# A nanobody against an alphaproteobacterial glyoxalase

The target, a glyoxalase from Alphaproteobacteria: MQFDHIGVVVKTLRRGRDLLGPPLRIRAWTREWEDPVNKVHVQFGHDASGVCYELIAPLGEESPVALALKQKSRILNHVAYLVEDLAAERERLRDAHCLPIAEPNPAVAYGGRPIQFFMSPLSLIIELIEAPGHKHQILPEG

The starting nanobody, numbered sequentially along the chain: QVQLVESGGGLVQPGRSLRLSCAASGYTIKGGWLAWYRQAPGKQRELVASINSNGQTFYADSVKGRFTISRDNGKNTVYLQMNSLKPEDTAVYYCNVIFTDYWGQGTQVTVSS

The predicted pose of the binder on its target:
């Protein structure tokens, strides 16, 4: 597994950039992605240490993160890892008592490659992304 | 304010069935992802079943084939049908809105002769 990002729930991507960027020294971001399958808007940026953050805004009232925003619950939402074989890693997570909470879905930010969410025994949400070697394309500042 | 209220627990003999309900208020469950957890005395809380907004369902291995999670968006309620109950199913059962820290107060299920 390779670490990919920490997911952070925000009202809009612009507010996320404006409020998270300066304190974490995130100076540049990917393009914005609209993902109707997963019902979110997403955008990625790296802090000075190379840690990737995913801004996640709801796409509509039926978005899985919409209630999190309203109640400021689980704003620091999930951790995500790139995997080479999602089926194999899913079985390893099952042995660690992590239950899938969705089927694999395509994610526009990963070129339509499958992602899958799991609930760990600590109630930490884990995302696996079958996009080995994926690199986020940061756009020029300004 | 969001409230989740579980009901339907009780004392039953092994092999019997129970149906748990989780009624939500202050939150429309359509679009939400819901889960049932359980916690036995002295044990960690464990995820039992989940249902997402697309109606896909997932189960812990210990309950697969015996328990069924379902939702009724019109009644703003999620259910857990528990068949072929075993003593090891004895626990307090909680519902939860996934991606949030909203939990119900729990309903006790006791399976004993």
């Amino acid at each position: 597994m390779q670490f990919d990002h920490i997911g952070v729930v925000v009202k809009t991507l612009r507010r996320g950039r404006d409020l998270l960027g300066p304190p974490l020294r995130i100076r540049a971001w990917t393009r914005e992605w609209e993902d109707p399958v997963n019902k979110v808007h997403v955008q990625f940026g790296h802090d000075a240490s190379g840690v990737c953050y995913e801004l996640i805004a709801p796409l509509g009232e039926e978005s899985p993160v919409a209630l999190a925003l309203k109640q400021k619950s689980r704003i620091l939402n999930h951790v995500a890892y790139l995997v080479e074989d999602l089926a194999a890693e899913r079985e390893r997570l099952r042995d660690a008592h992590c239950l899938p909470i969705a089927e694999p879905n395509p994610a526009v930010a990963y070129g339509g490659r499958p992602i899958q969410f799991f609930m760990s025994p600590l109630s930490l949400i884990i995302e696996l992304i079958e996009a080995p070697g994926h690199k986020h394309q940061i756009l020029p500042e300004g | 304010q969001v409230q989740l209220v579980e009901s339907g627990g009780g004392l039953v003999q092994p092999g019997r069935s129970l149906r748990l309900s989780c009624a939500a208020s202050g939150y429309t469950i359509k679009g939400g992802w819901l889960a049932w957890y359980r916690q036995a005395p002295g044990k960690q809380r464990e995820l039992v079943a989940s249902i997402n907004s697309n109606g896909q369902t997932f189960y812990a291995d210990s309950v697969k084939g015996r328990f069924t999670i379902s939702r009724d968006n019109g009644k703003n309620t999620v259910y857990l049908q528990m068949n072929s109950l075993k003593p090891e199913d004895t626990a307090v059962y909680y519902c939860n809105v996934i991606f949030t820290d909203y939990w119900g107060q729990g309903t006790q299920v006791t399976v004993s002769s």

All structures and effects here are model predictions, and none has been tested in the lab.

## CDR3 and CDR2

Step 1 makes F99N and T100D in the starting binder, our first reference. This form is predicted to grip the target far less tightly. In CDR3, F99 rests against target P64 and I125, while T100 meets target L67. More polar replacements may suit these greasy neighbors poorly, but the model cannot place the variant reliably.

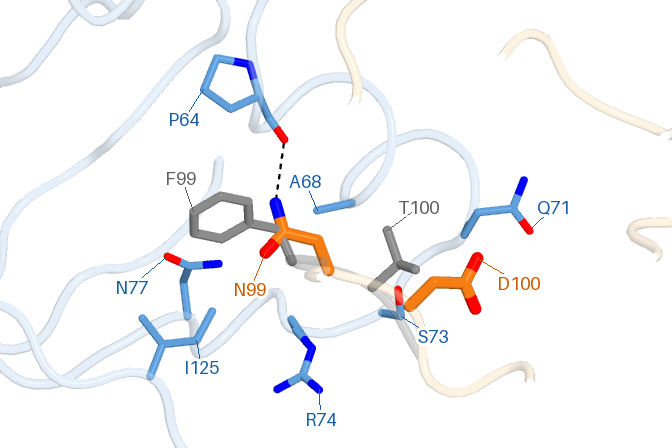
F99N and T100D near target P64, R74 and I125, with old side chains gray, new ones orange and target residues blue. In every panel, a dashed line is a polar contact in that particular model; a bond that most other predictions lack is treated as absent in the text.

Step 2 tries G31E, F58T and I98S, and my guess from the model is that they weaken binding drastically. No dependable complex emerges. The binder's F58, in CDR2, covers the target's L99–E103 loop, and its I98 leans on target I101. Small polar replacements would sacrifice hydrophobic surface, while E31 could bring negative charge near target E62.

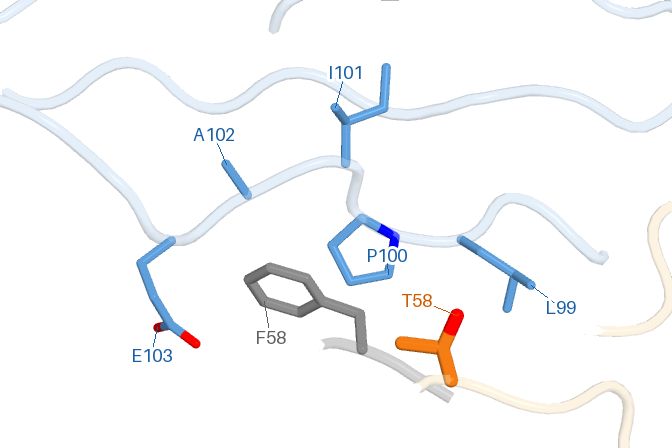
F58T beside the target's L99–E103 loop.

Step 3 pairs Y59R with F99L, making for a much worse predicted binder. Leucine keeps binder position 99 hydrophobic, and Y59 only grazes target L99. With no trustworthy structure for the variant, the loss is hard to explain.

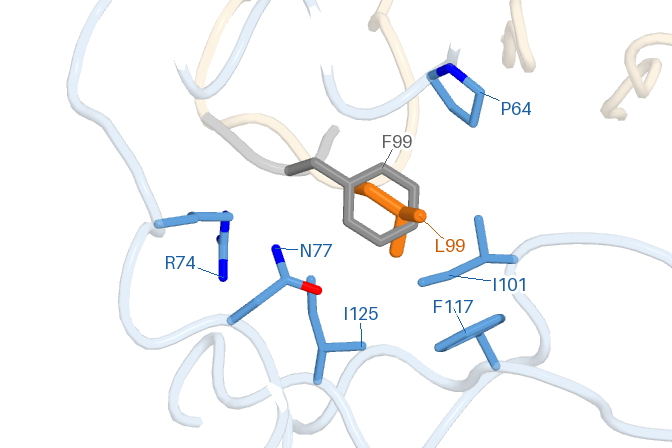
F99L near target P64, F117 and I125.

## The target's helix and L99–E103 loop

Step 4 brings G26S and Y102K, and with them in place, predicted binding rises. The binder's Y102 lay against L67 and Q71 on a target helix, hydrogen bonding to Q71; lysine only brushes Q71. The new S26 skims target K70, and binder V2 settles against Q71, perhaps compensating for the lost ring. This design becomes the reference.

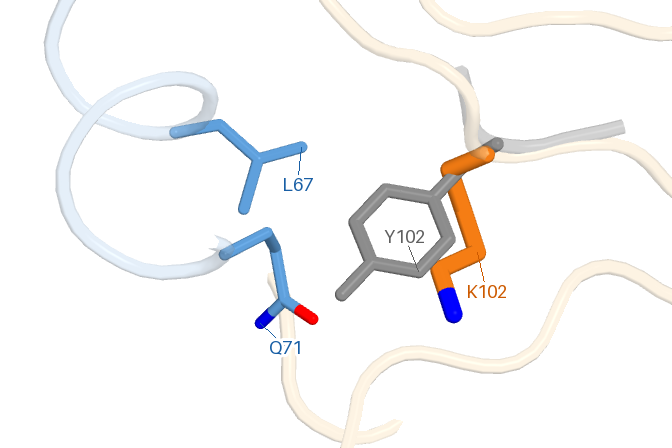
Y102K beside target L67 and Q71.

Step 5 combines W33I, S50Q and S53V, which in silico should lower affinity sharply. The binder's W33, in CDR1, spans target P64, I101 and A102, whereas both serines make only glancing contact. Isoleucine probably cannot cover the same ground as tryptophan, though there is no credible model of this complex to check.

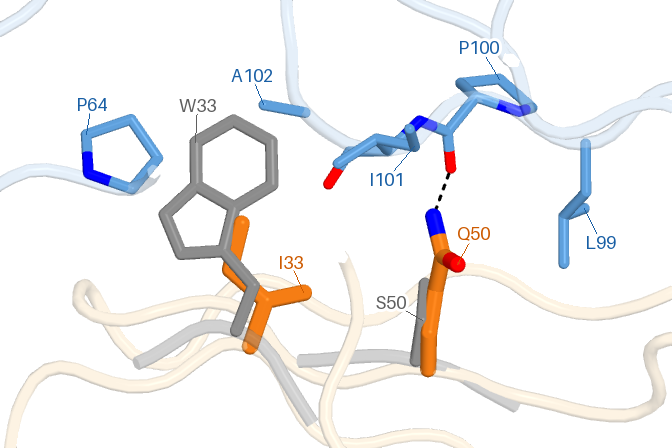
W33I and S50Q near target P64 and L99–A102.

Step 6 introduces G31S and F58N, and this form is modelled to hold the target much more loosely. The binder's N58 keeps target P100 and A102 but lets go of I101 and E103. Its S31 presses on target E62, while neighboring K30 loses its salt bridge to that residue. Either loss could outweigh the contacts gained elsewhere.

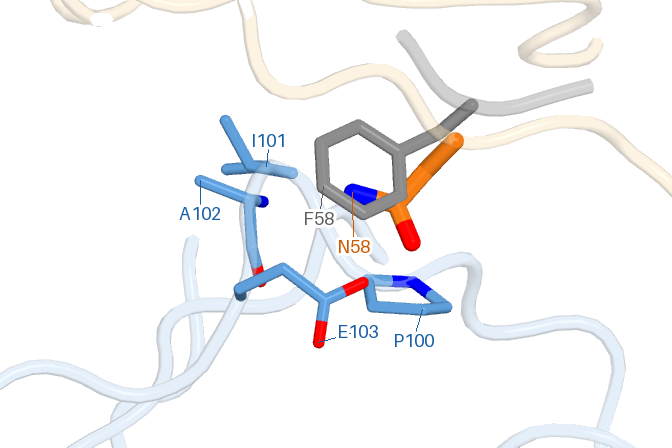
F58N against target P100–E103.

Step 7 tests Y27I and F58L, which I expect to weaken binding. At binder position 27, firm contact with target L67 becomes a light touch. L58 no longer reaches target I101, and the binder's Q56 loses its hydrogen bond to the target's E103 backbone. New hydrogen bonds elsewhere apparently fall short of making up for this.

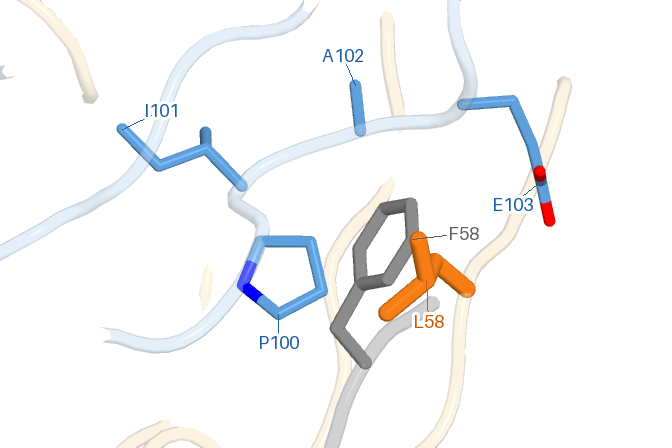
F58L against target P100–E103.

## Binder positions 50 and 97–100

Step 8 makes S50P and F99S, which give a better predicted binder. Proline's nonpolar ring nestles against target L99 and I101, where serine hardly reached the loop, and binder N52 gains a hydrogen bond to the I101 backbone. S99 gives up phenylalanine's packing on target P64 and I125, so that aromatic ring is dispensable, at least alongside P50. Both changes join the reference.

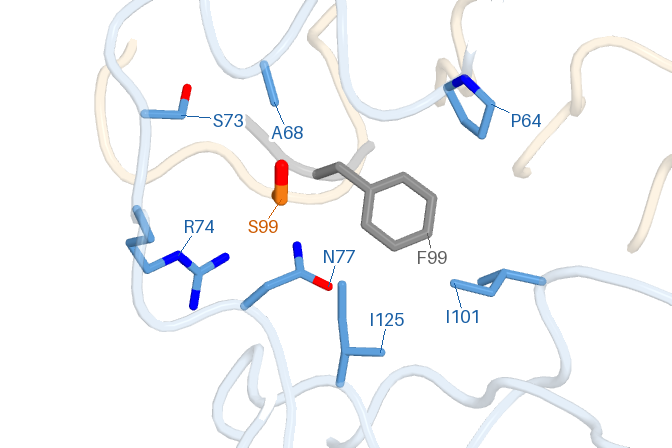
F99S near target P64, S73, R74 and I125.

Step 9 adds Y27R, L34W and S99E, and predicted binding stays about level. The binder's R27 abandons tyrosine's contacts with target L67 and K70, W34 finds no lasting partner, and K30 loses its salt bridge. Meanwhile, binder E99 and T100 pick up target L67. Gains and losses seem to cancel, and the reference stands.

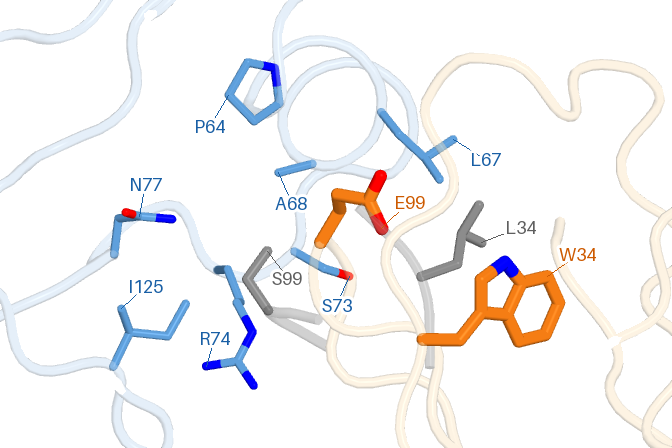
S99E and L34W near target P64, L67 and R74.

Step 10 tries G31R, Y59T and V97P, which in silico should lower affinity. The binder's R31 forms a salt bridge with target E62, but K30 loses its own, so the bridge merely changes hands. P97 keeps valine's contacts with target L67 and Q71, and T59 stays peripheral. Proline may strain CDR3, but the contacts offer no clear explanation.

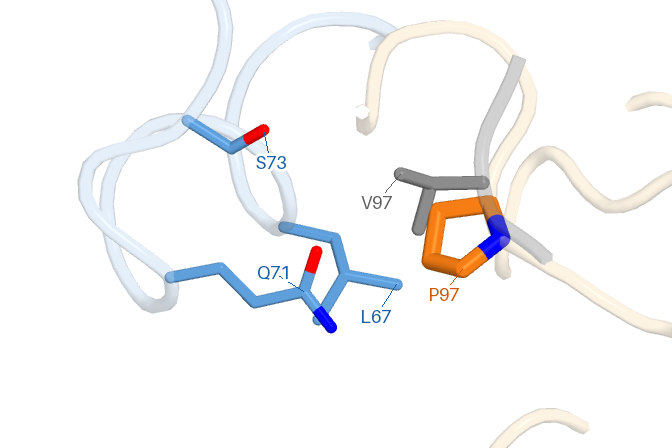
V97P beside target L67, Q71 and S73.

Step 11 combines Y27N, S99G and T100S, and this form is predicted to grip more tightly. The binder's S100 hydrogen bonds to target Q71 and S73, where threonine sat only loosely, and V97 gains target A68. Glycine at 99 may give CDR3 the freedom to settle in. N27 drops tyrosine's contacts with the target helix, evidently an affordable loss. This is the new reference.

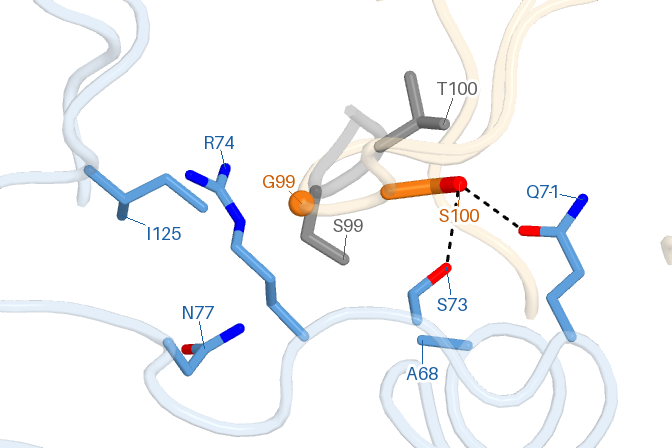
S99G and T100S near target Q71, S73 and R74.

## Binder positions 58 and 101

Step 12 pairs F58L with D101N, and my guess is that they weaken binding severely. The model finds no convincing arrangement. Leucine shrinks the binder's cover over the target's L99–E103 loop, and asparagine removes a negative charge beside target R74. Either could be responsible.

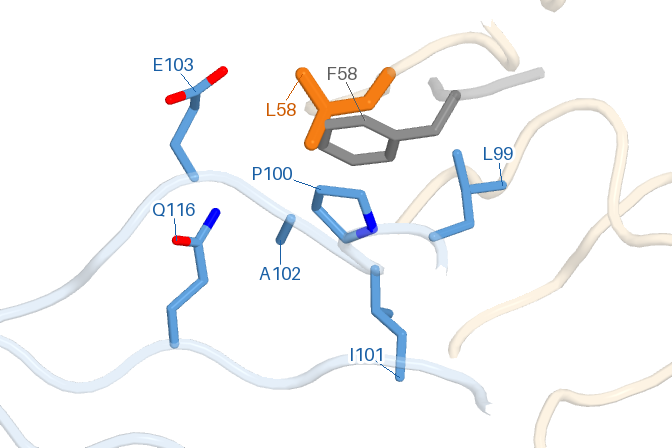
F58L beside the target's L99–E103 loop.

Step 13 makes S100T and D101R, yielding a far poorer predicted binder with no reliable placement. Threonine may disturb S100's hydrogen bonds to target Q71 and S73, although earlier references carried it. I suspect the charge reversal more, since it would set a binder arginine against target R74.

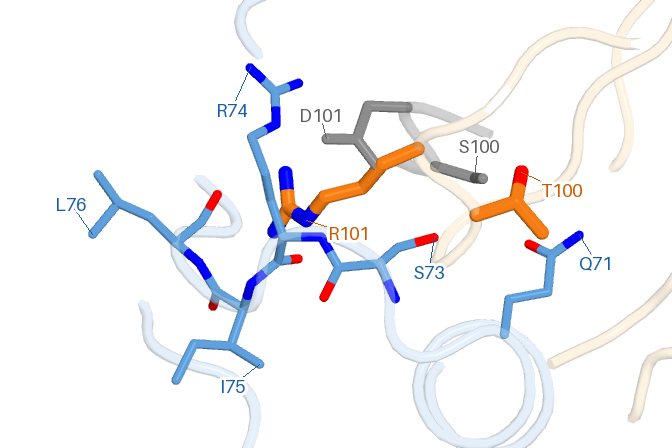
D101R and S100T, overlaid on the reference's pose, near target Q71, S73 and R74.

Step 14 brings F58L and N96L, and with these in place, computed binding falls steeply. Of the target loop that F58 covered, L58 holds only P100, and binder W33, P50 and Q56 also lose contacts there. L96 gives up a faint touch on target Q71. The pattern suggests that phenylalanine helps seat the surrounding binder residues.

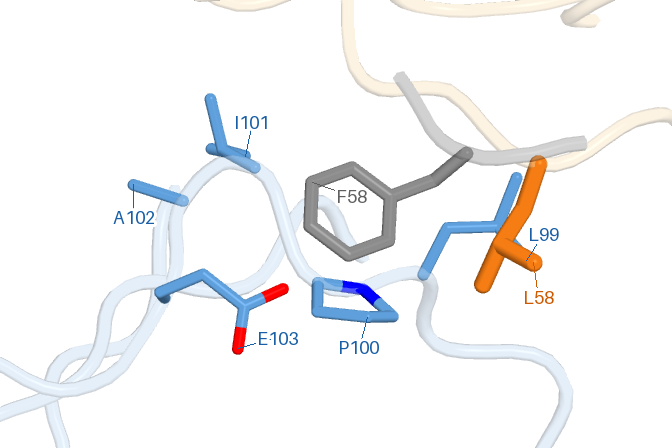
F58L against the target's L99–E103 loop.

Step 15 tests G31V, F58N and Y59W, which in silico should greatly reduce affinity. Asparagine again replaces the binder's ring over the target loop, while the other changes add bulk near target E62 and L99. The variant has no dependable structure, so the blame cannot be divided.

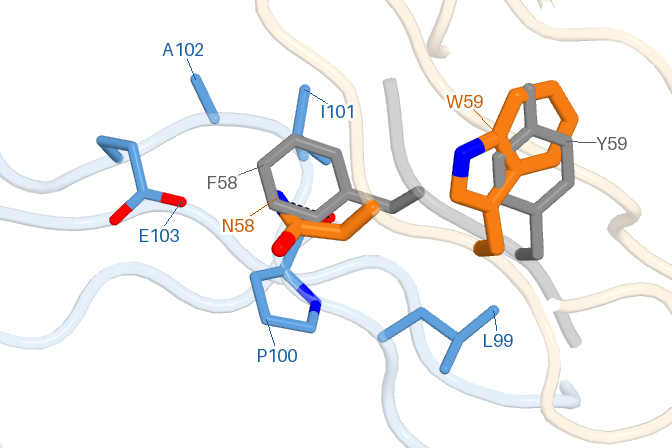
F58N and Y59W beside the target's L99–E103 loop.

## What this target wants

The best design comes from step 11. It carries G26S, Y27N, S50P, F99G, T100S and Y102K, and is predicted to bind far better than the start, with a confidently modelled interface.

Its sequence: QVQLVESGGGLVQPGRSLRLSCAASSNTIKGGWLAWYRQAPGKQRELVAPINSNGQTFYADSVKGRFTISRDNGKNTVYLQMNSLKPEDTAVYYCNVIGSDKWGQGTQVTVSS

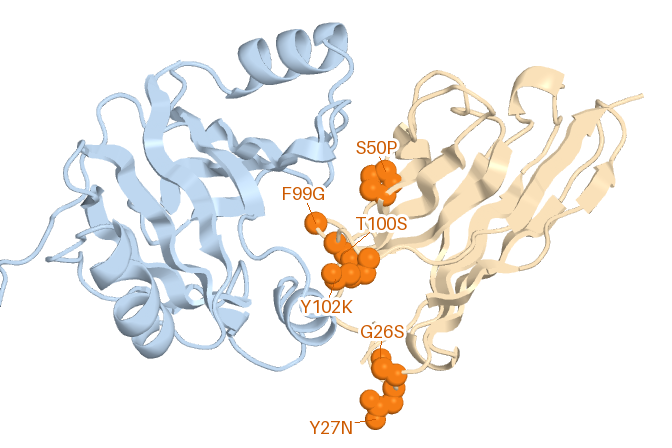
The final complex, with the target pale blue, the binder pale orange and side chains that differ from the start as orange spheres.

The predictions favor broad hydrophobic cover of the target's L99–E103 loop. Binder aromatics W33 and F58 supply it, helped by nonpolar L47, P50 and I98, while polar N52 and Q56 hydrogen bond to the loop's backbone.

Along the target's L67–R74 stretch, they favor compact side chains: binder V2 and V97 against the helix, glycine at 99, and serine at 100 to hydrogen bond with target Q71 and S73. The starting binder's aromatics at 27, 99 and 102 are not required. Opposite charges pair binder K30 with target E62, and binder D101 with target R74.

The predictions argue against shrinking the binder's F58 or W33, removing D101's charge, or enlarging G31. Every variant with such a change fares worse, with F58 tested most often. Because changes always come in groups, though, each single-position lesson remains an inference.